# Fitting a nanobody to a betaproteobacterial thioesterase

The surface this binder covers runs from the edge of a strand across a neighbouring helix and out to nearby loops, mixing charged side chains with nonpolar patches. It belongs to a thioesterase/thiol ester dehydrase-isomerase from Betaproteobacteria, and the binder is a nanobody of 119 residues.

Target: MKNGLQPGATCARTLTVDRQRTIDFLGESLRIYATPELVRDIEQTCLDFVQGFLDDGESSVGAEVSVQHTGATPLGGEVRIHAEITAVDGRSVTFSVTADDAVERVCSGTHRRFIVDVERLRARVQKKTASMPAVA

Starting nanobody: QVQLQESGGGLVQSGGSLRLSCAASRNILSFKQMGWYRQAPGNQRELVASIDRKDDELYVDSVKGRFTISRDIAENTVYLQMNSLNPEDTAVYYCKGTLTDRGRILNYWGKGTQVTVSS

A model of the two together, with the target as the first chain:
């Protein structure tokens, strides 16, 4: 981990709600931003931001996401996700997140990530894989 | 072999503009994301902006409203338009590309281009 990964650091991501980000079970006229896709976008935003403070060979993995998705954004709408680091405790990083469309606040929440050494994580996963039933 | 080559740096007066270019040796759509980082003397390298395959843009708040990341798929190039520059923007600027190969995250860096903003 590098210096600068500390409470108060902020970033923003602007995205367009494309078709793949929408729900499809209410028909074409009600394609709106799907909550699972909002969660994915929040995670990706925090991942990309934290990566800028990390050494080569490091990354982060998500540990917790808590969101309130309080507004519907239609297909083609623009959404801005703002993230702020609110705590760093060892290798644990906590974010406060919000999202707005052109009209209103549509999300508030929190997210927590763990900083990992990628090769150590790979070794741990490979060890678990070896303990699982064989695959073809 | 993946290669990234930055250009467009230089000396500029405060309030001025520069456009950085990052030419890639492979189709830029093969990267999950590409971005710009900067490193001032005595500091660690920090994220400035990134862009993903869907053209979703990420900026750190210190450059919000002044810098714009973009790409030209036909030219295989990512750009950083830097406006309203101030001396705090003085740094070496690096292009980074990220891709996944067989479950591994591979990061590629350019050699950097110097940006100097005089007061």
């Amino acid at each position: 981990m590098k210096n600068g990964l500390q409470p108060g650091a902020t970033c923003a991501r602007t995205l367009t709600v494309d078709r793949q980000r929408t729900i499809d079970f209410l028909g074409e006229s009600l394609r709106i931003y799907a909550t699972p896709e909002l969660v994915r976008d929040i995670e990706q935003t925090c991942l990309d931001f934290v990566q800028g403070f990390l050494d080569d060979g490091e990354s982060s993995v998500g540990a917790e996401v808590s969101v309130q998705h309080t507004g519907a954004t239609p297909l083609g709408g623009e959404v801005r996700i703002h993230a702020e680091i609110t705590a760093v405790d060892g290798r644990s990083v906590t974010f406060s997140v919000t999202a707005d469309d052109a009209v209103e606040r549509v999300c508030s929440g929190t997210h927590r990530r763990f900083i990992v050494d990628v090769e150590r994580l790979r070794a741990r996963v490979q060890k678990k894989t070896a303990s699982m039933p064989a695959v073809a | 072999q993946v290669q990234l080559q930055e250009s467009g740096g230089g000396l500029v007066q405060s309030g001025g503009s520069l456009r950085l270019s990052c030419a890639a040796s492979r189709n830029i759509l093969s990267f999950k994301q590409m971005g710009w980082y900067r490193q001032a003397p005595g500091n660690q390298r920090e994220l400035v902006a990134s862009i993903d395959r869907k053209d979703d843009e990420l900026y750190v708040d210190s450059v919000k409203g002044r810098f714009t990341i973009s790409r030209d798929i036909a030219e295989n190039t990512v750009y950083l338009q830097m406006n309203s520059l101030n001396p705090e923007d003085t740094a070496v600027y690096y292009c980074k590309g990220t891709l996944t190969d067989r479950g591994r995250i591979l990061n590629y860096w350019g050699k950097g281009t110097q940006v100097t903003v005089s007061s």

Every structure and outcome here comes from computation, and none from experiment. Residues are numbered sequentially along each chain, not by an antibody scheme. Each mutant is built on the best design so far and compared with it.

## D56R

Problem: Is D56R a predicted gain, a loss, or neutral for binding?

Solution: A loss. The binder's Asp56, in CDR2, rests against the target's Leu15 and forms a salt bridge with its Arg21. With arginine there, the complex cannot be modelled reliably. In this setting, the substitution probably turns attraction to Arg21 into repulsion. We keep the starting design.

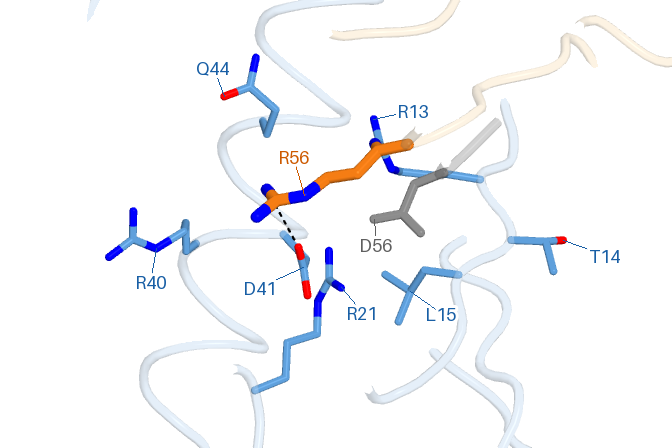
D56R near the target's Leu15 and Arg21, with the old side chain in gray, the new one in orange and target residues in blue. In every panel, a dashed line is a polar contact in that particular model; the text follows the consensus of the predictions, so the two can differ.

## D52T

Problem: What is the predicted binding outcome of D52T?

Solution: An improvement. The binder's Asp52, in CDR2, has no steady partner, whereas threonine grazes the target's Arg13 and Asp48. The binder's Leu47 also reaches the target's Gly52, although its Leu58 and Asp61 give up some contacts. A compact, uncharged side chain may suit a spot so close to the target's acidic Asp48. Thr52 is carried forward.

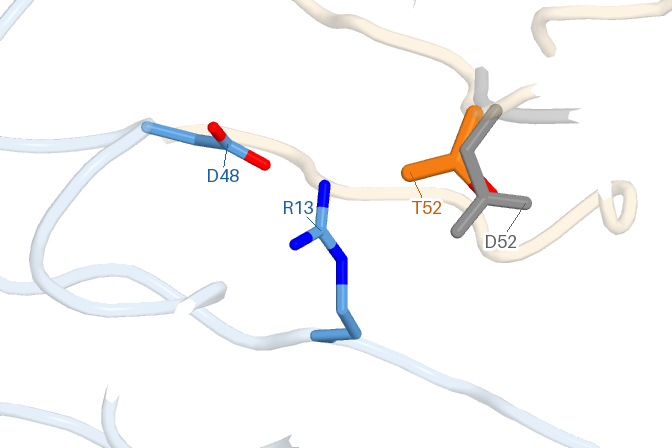
D52T beside the target's Arg13 and Asp48.

## T52G

Problem: Is T52G expected to be good or bad for binding?

Solution: Very bad. Glycine loses threonine's light touch on the target's Arg13 and Asp48. The binder's Asp56 also leaves the target's Leu15 and Arg21 to pair with Arg13, among other rearrangements. So faint a contact hardly explains so large a drop; threonine may also steady CDR2, which flexible glycine would do poorly. Thr52 stays.

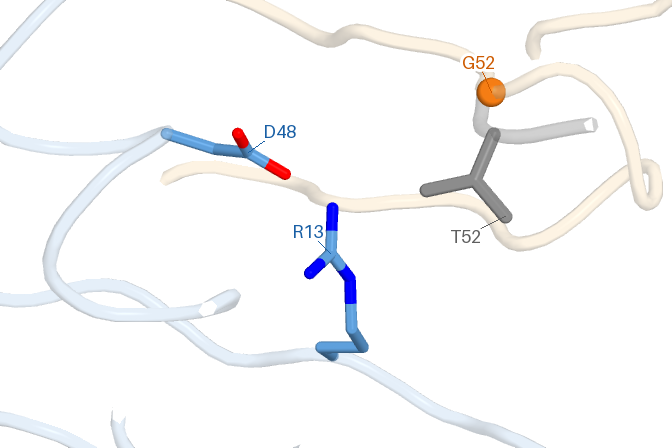
T52G with the target's Arg13 and Asp48.

## L58T and Y59T

Problem: Is the L58T, Y59T mutant worth synthesizing if we want tighter binding?

Solution: No, it is predicted to bind far worse. In CDR2, the binder's Leu58 nestles among the target's Cys11, Arg13, Thr45 and Phe49, while its Tyr59 makes a backbone hydrogen bond with the target's Ala12. The mutant finds no dependable binding position. Threonine may be too short and polar to replace leucine, but we cannot separate the two substitutions. Neither is kept.

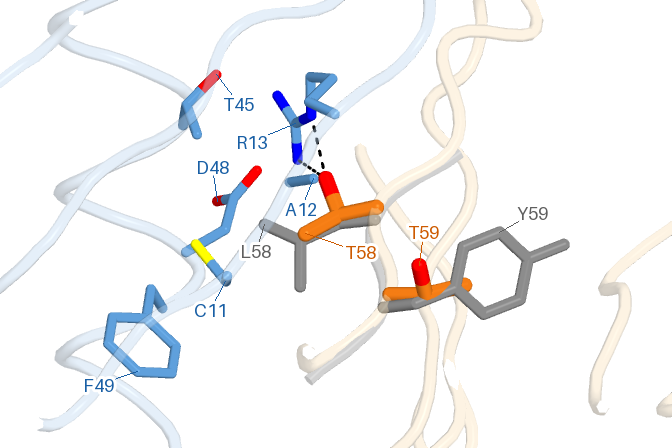
L58T and Y59T with the target's Cys11, Ala12, Arg13, Thr45 and Phe49.

## Y59H

Problem: Would Y59H make a stronger or a weaker candidate?

Solution: Stronger, by prediction. The binder's His59 keeps the backbone hydrogen bond with the target's Ala12, a bond that needs no particular side chain. In the binder's framework, Asp61 regains a hydrogen bond to the target's His82, while Lys64 loses touch with Ala12. These small changes do not clearly explain the gain. His59 joins the best design so far.

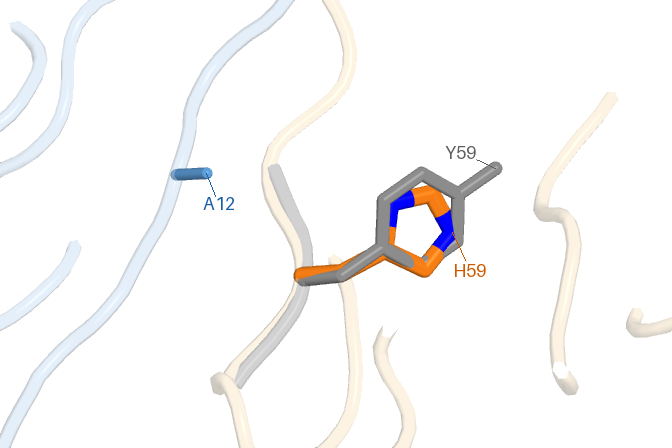
Y59H next to the target's Ala12.

## K32Y and T98I

Problem: Do K32Y and T98I together reduce the predicted affinity?

Solution: No, it rises. In the binder's CDR1, Lys32 only brushes the target's Gln44, but Tyr32 hydrogen-bonds to both Gln44 and Asp48 on the helix. In its CDR3, Thr98 has no steady contact, but Ile98 leans on the target's Gln51.

The whole binder shifts. Its Gln33 bonds to the backbone of the target's Asp48, its Tyr37 meets Phe53 and its Glu57 backbone bonds to Arg13, while contacts with the target's Lys2 and Asn3 are lost. A hydrogen-bonding ring and a larger nonpolar side chain plausibly fit the helix better, though neither can take the credit alone. Both are kept.

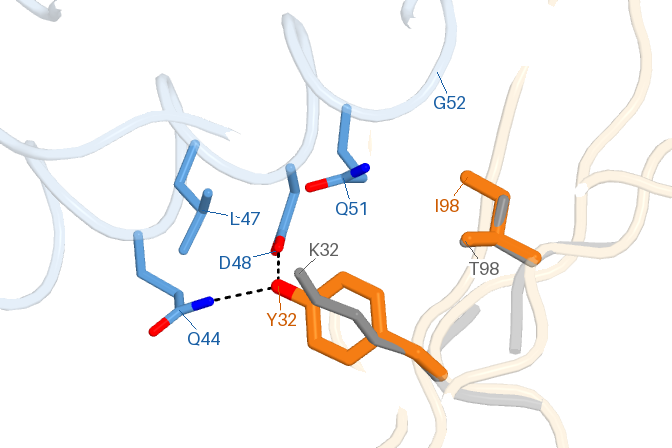
K32Y and T98I near the target's Gln44, Asp48 and Gln51, with the old binder laid onto the new pose.

## E57D and L106I

Problem: Should we label the E57D, L106I mutant a predicted gain, a loss, or neutral?

Solution: Neutral. The binder's position 57, in CDR2, bonds to the target's Arg13 through its backbone, and the shorter aspartate preserves that bond. In CDR3, Ile106 only skims the target's Asp56, which Leu106 lies against. The binder's Tyr32 trades its bond to the target's Gln44 for contact with Gln51. These conservative substitutions seem to disturb little that matters, and neither is adopted.

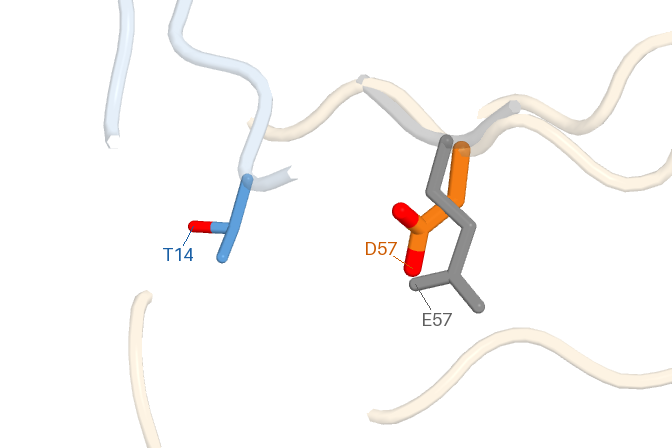
E57D beside the target's Thr14.

## I105G

Problem: What does the modelling predict for I105G?

Solution: A large reduction in binding. The binder's Ile105, in CDR3, makes a backbone hydrogen bond with the target's Gly57 and sits against its Ser59. Glycine holds neither contact, and the binder's Tyr37 and Leu58 lose touch with the target's Phe53 and Asp48, respectively. Why should a backbone bond vanish with a side chain? Branched isoleucine favors an extended backbone, so it may hold the loop in position for bonding. Ile105 stays.

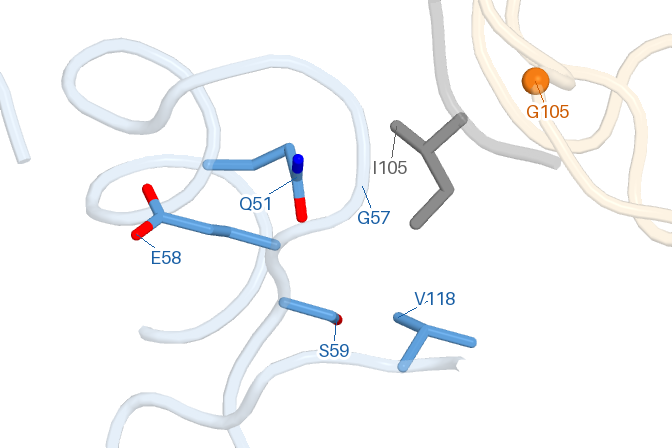
I105G with the target's Gly57, Glu58 and Ser59.

## L58F and I105H

Problem: Are L58F and I105H, taken together, good or bad for predicted binding?

Solution: Bad. The binder's Phe58 still touches the target's Cys11, Asp48 and Phe49, but loses Arg13. His105 keeps the backbone bond to the target's Gly57 and lies against Gln51 in place of Ser59. Despite some new contacts elsewhere, the binder's Tyr37 leaves the target's Gly52 and Phe53, and its Tyr32 loses the bond to Gln44. Either ring may be an awkward fit that unsettles the helix contacts. We keep neither.

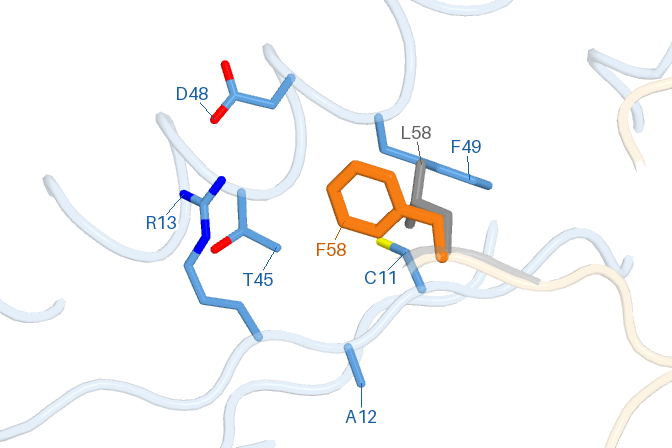
L58F among the target's Cys11, Arg13, Asp48 and Phe49, with the old binder laid onto the new pose.

## D56R

Problem: Is D56R, made on the best design so far, worth synthesizing for tighter binding?

Solution: Yes, the prediction suggests it is. By now the binder's Asp56 lies against the target's Arg13 and no longer pairs with Arg21. Arginine keeps the Arg13 contact, reaches the target's Gln44 and forms a salt bridge with its Asp48, which apparently outweighs having a positive charge near Arg13. The binder's Tyr32 and Leu47 also gain contact with the target's Asp48 and Phe53, respectively.

This same substitution loses on the starting design. The likely difference is that position 56 now has different neighbours. Arg56 is carried forward.

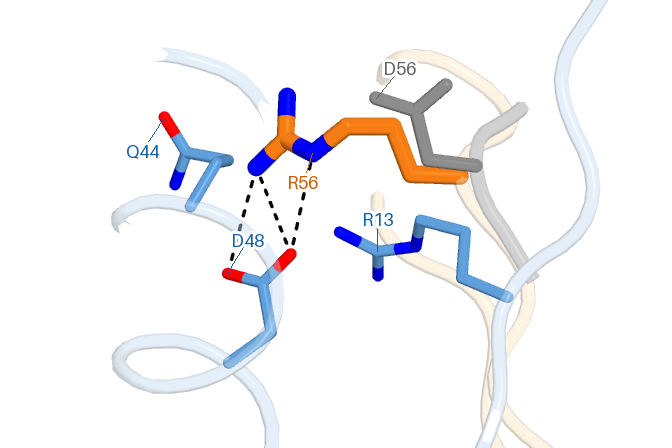
D56R with the target's Arg13, Gln44 and Asp48.

## L58E and I105L

Problem: Would L58E with I105L give a stronger or a weaker candidate?

Solution: Much weaker, according to the prediction. No trustworthy complex emerges to preserve the contacts of the binder's Leu58, or the bond from its Ile105 to the target's Gly57. Glutamate would put a negative charge beside the target's Phe49 and acidic Asp48, and leucine branches differently from isoleucine. Either could be responsible, and both are dropped.

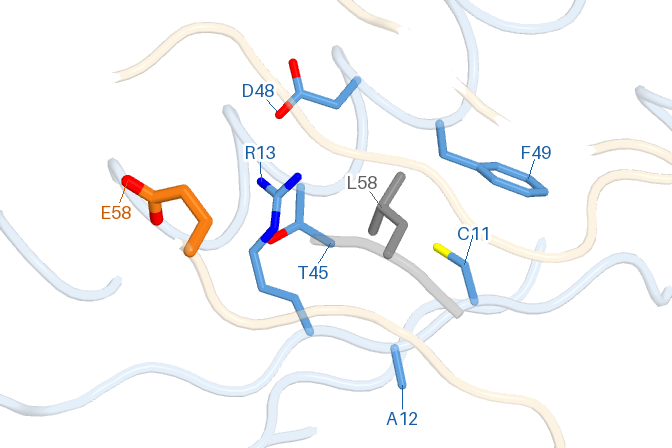
L58E near the target's Cys11, Arg13, Asp48 and Phe49, with the mutant laid onto the earlier design's pose.

## E57Q and I105E

Problem: Does the pair E57Q and I105E reduce the computed affinity?

Solution: Yes, sharply. The binder's Glu57 and Ile105 make backbone bonds to the target's Arg13 and Gly57, respectively, but the mutant cannot be placed with any certainty. Glutamate at 105 would approach the target's acidic Asp55, Asp56 and Glu58, so repulsion is plausible, though E57Q may contribute too. The best design so far stands.

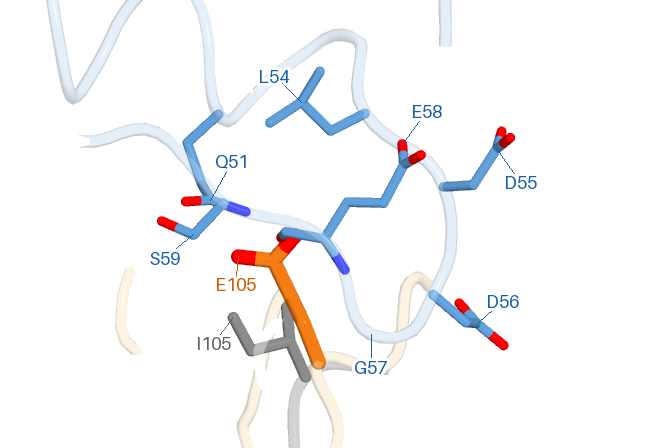
I105E near the target's Asp55, Asp56, Gly57 and Glu58, with the mutant laid onto the earlier design's pose.

## K54D and H59D

Problem: Do K54D and H59D amount to a predicted gain, a loss, or no change?

Solution: A gain. The binder's position 54, in CDR2, has no steady contact before or after. Its Asp59 keeps the backbone bond with the target's Ala12 and adds a salt bridge to Arg80. The binder's Gln44, Arg45 and Asn107 pick up the target's Gln6, Asn3 and Asp55, respectively, while some helix contacts lapse. The salt bridge is the most visible explanation, but K54D is not tested separately. Both are kept.

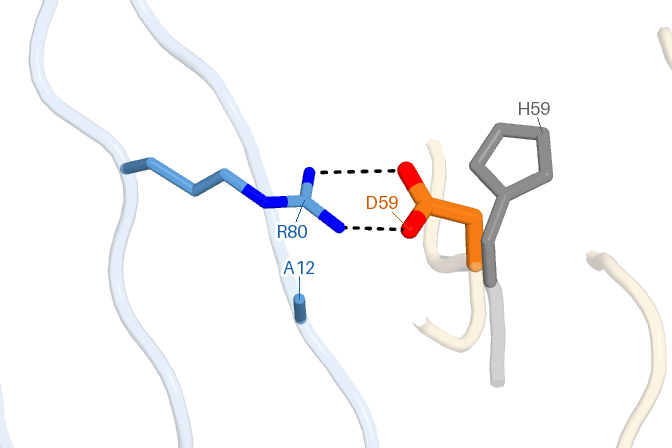
H59D with the target's Ala12 and Arg80.

## L106K

Problem: What binding outcome is expected from L106K?

Solution: No meaningful shift. The binder's Lys106 lies against the target's Asp56 much as leucine does. Opposite charges invite a salt bridge, but none appears in the model. The position seems tolerant, and Leu106 stays.

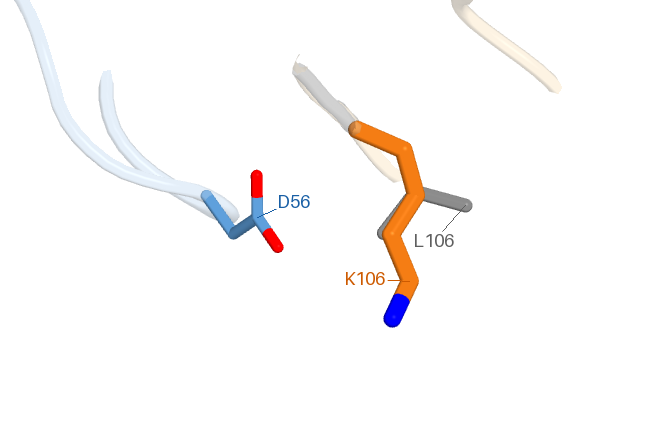
L106K beside the target's Asp56.

## R56P and L58K

Problem: Is R56P with L58K predicted to be good or bad for binding?

Solution: Very bad. The binder adopts a different pose, in which neither new residue has a steady contact. Its Arg56 salt bridge with the target's Asp48 is gone, as is the fit of its Leu58 among the target's Cys11, Arg13, Asp48 and Phe49. Proline may distort CDR2, and lysine brings charge to a partly nonpolar site, but their effects cannot be told apart. Neither is kept.

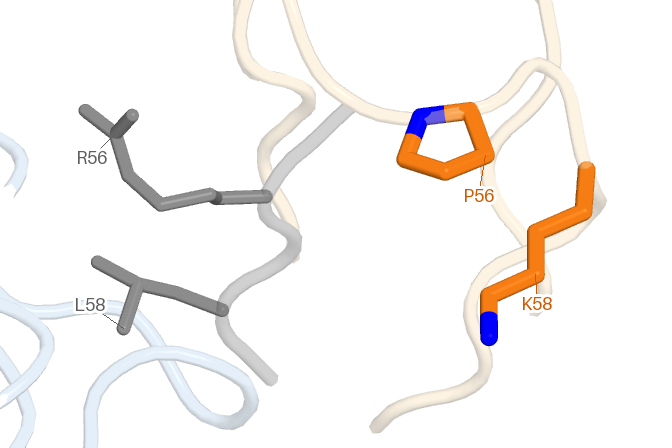
R56P and L58K, with the old binder laid onto the new pose and no target residue close enough to draw.

## D59W

Problem: Is D59W worth synthesizing if the goal is tighter binding?

Solution: No, it is expected to bind worse. The binder's Trp59 keeps the backbone bond and spreads across the target's Ala12, Arg13 and Thr14, but gives up the salt bridge with Arg80. Some helix contacts appear, while the binder's framework loses contacts with the target's Asn3, Gln6 and Arg80. Added bulk apparently does not repay those losses. Asp59 stays.

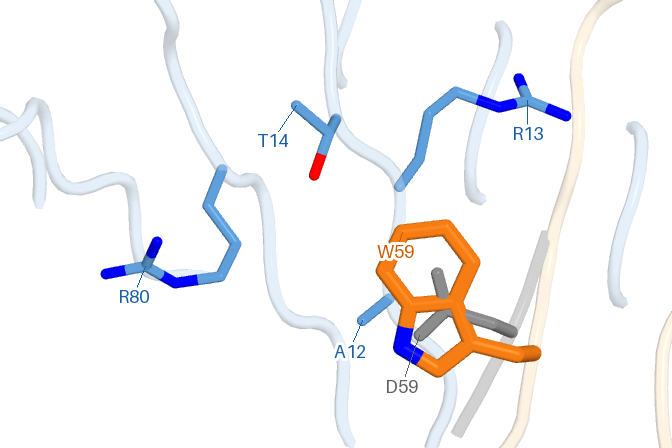
D59W with the target's Ala12, Arg13, Thr14 and Arg80.

## The final design

The best design overall carries K32Y, D52T, K54D, D56R, Y59D and T98I. It is predicted to bind far better than the start, and its interface is modelled with confidence.

Final nanobody: QVQLQESGGGLVQSGGSLRLSCAASRNILSFYQMGWYRQAPGNQRELVASITRDDRELDVDSVKGRFTISRDIAENTVYLQMNSLNPEDTAVYYCKGILTDRGRILNYWGKGTQVTVSS

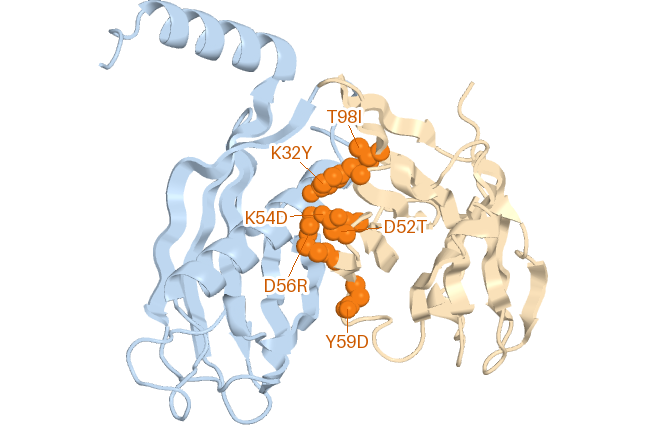
The whole final complex, with the target in pale blue, the binder in pale orange and side chains that differ from the start as orange spheres.

## What this target wants from a binder

Along the target's strand, the predictions favor backbone bonds from binder positions 57 and 59, with acidic side chains at 59 and 61 to meet the target's Arg80. Between strand and helix, they favor leucine at binder position 58 and a compact threonine at 52. Every replacement of Leu58 fares worse, though always alongside another substitution.

On the target's helix, Asp48 is the hub. The favored binder offers it a hydrogen bond from Tyr32 and a salt bridge from Arg56, with arginine helping only once the pose brings it within reach. The binder's Ile98, Tyr37 and Leu47 cover the target's Gln51, Phe53 and Phe49, respectively. At the target's acidic loop, the predictions favor keeping the binder's Ile105 and its backbone bond to Gly57, while position 106 is more forgiving.

The predictions argue against glycine at binder positions 52 and 105 and against a bulky ring in place of Asp59. Less certainly, they also disfavor charge at 58 or 105 and proline at 56.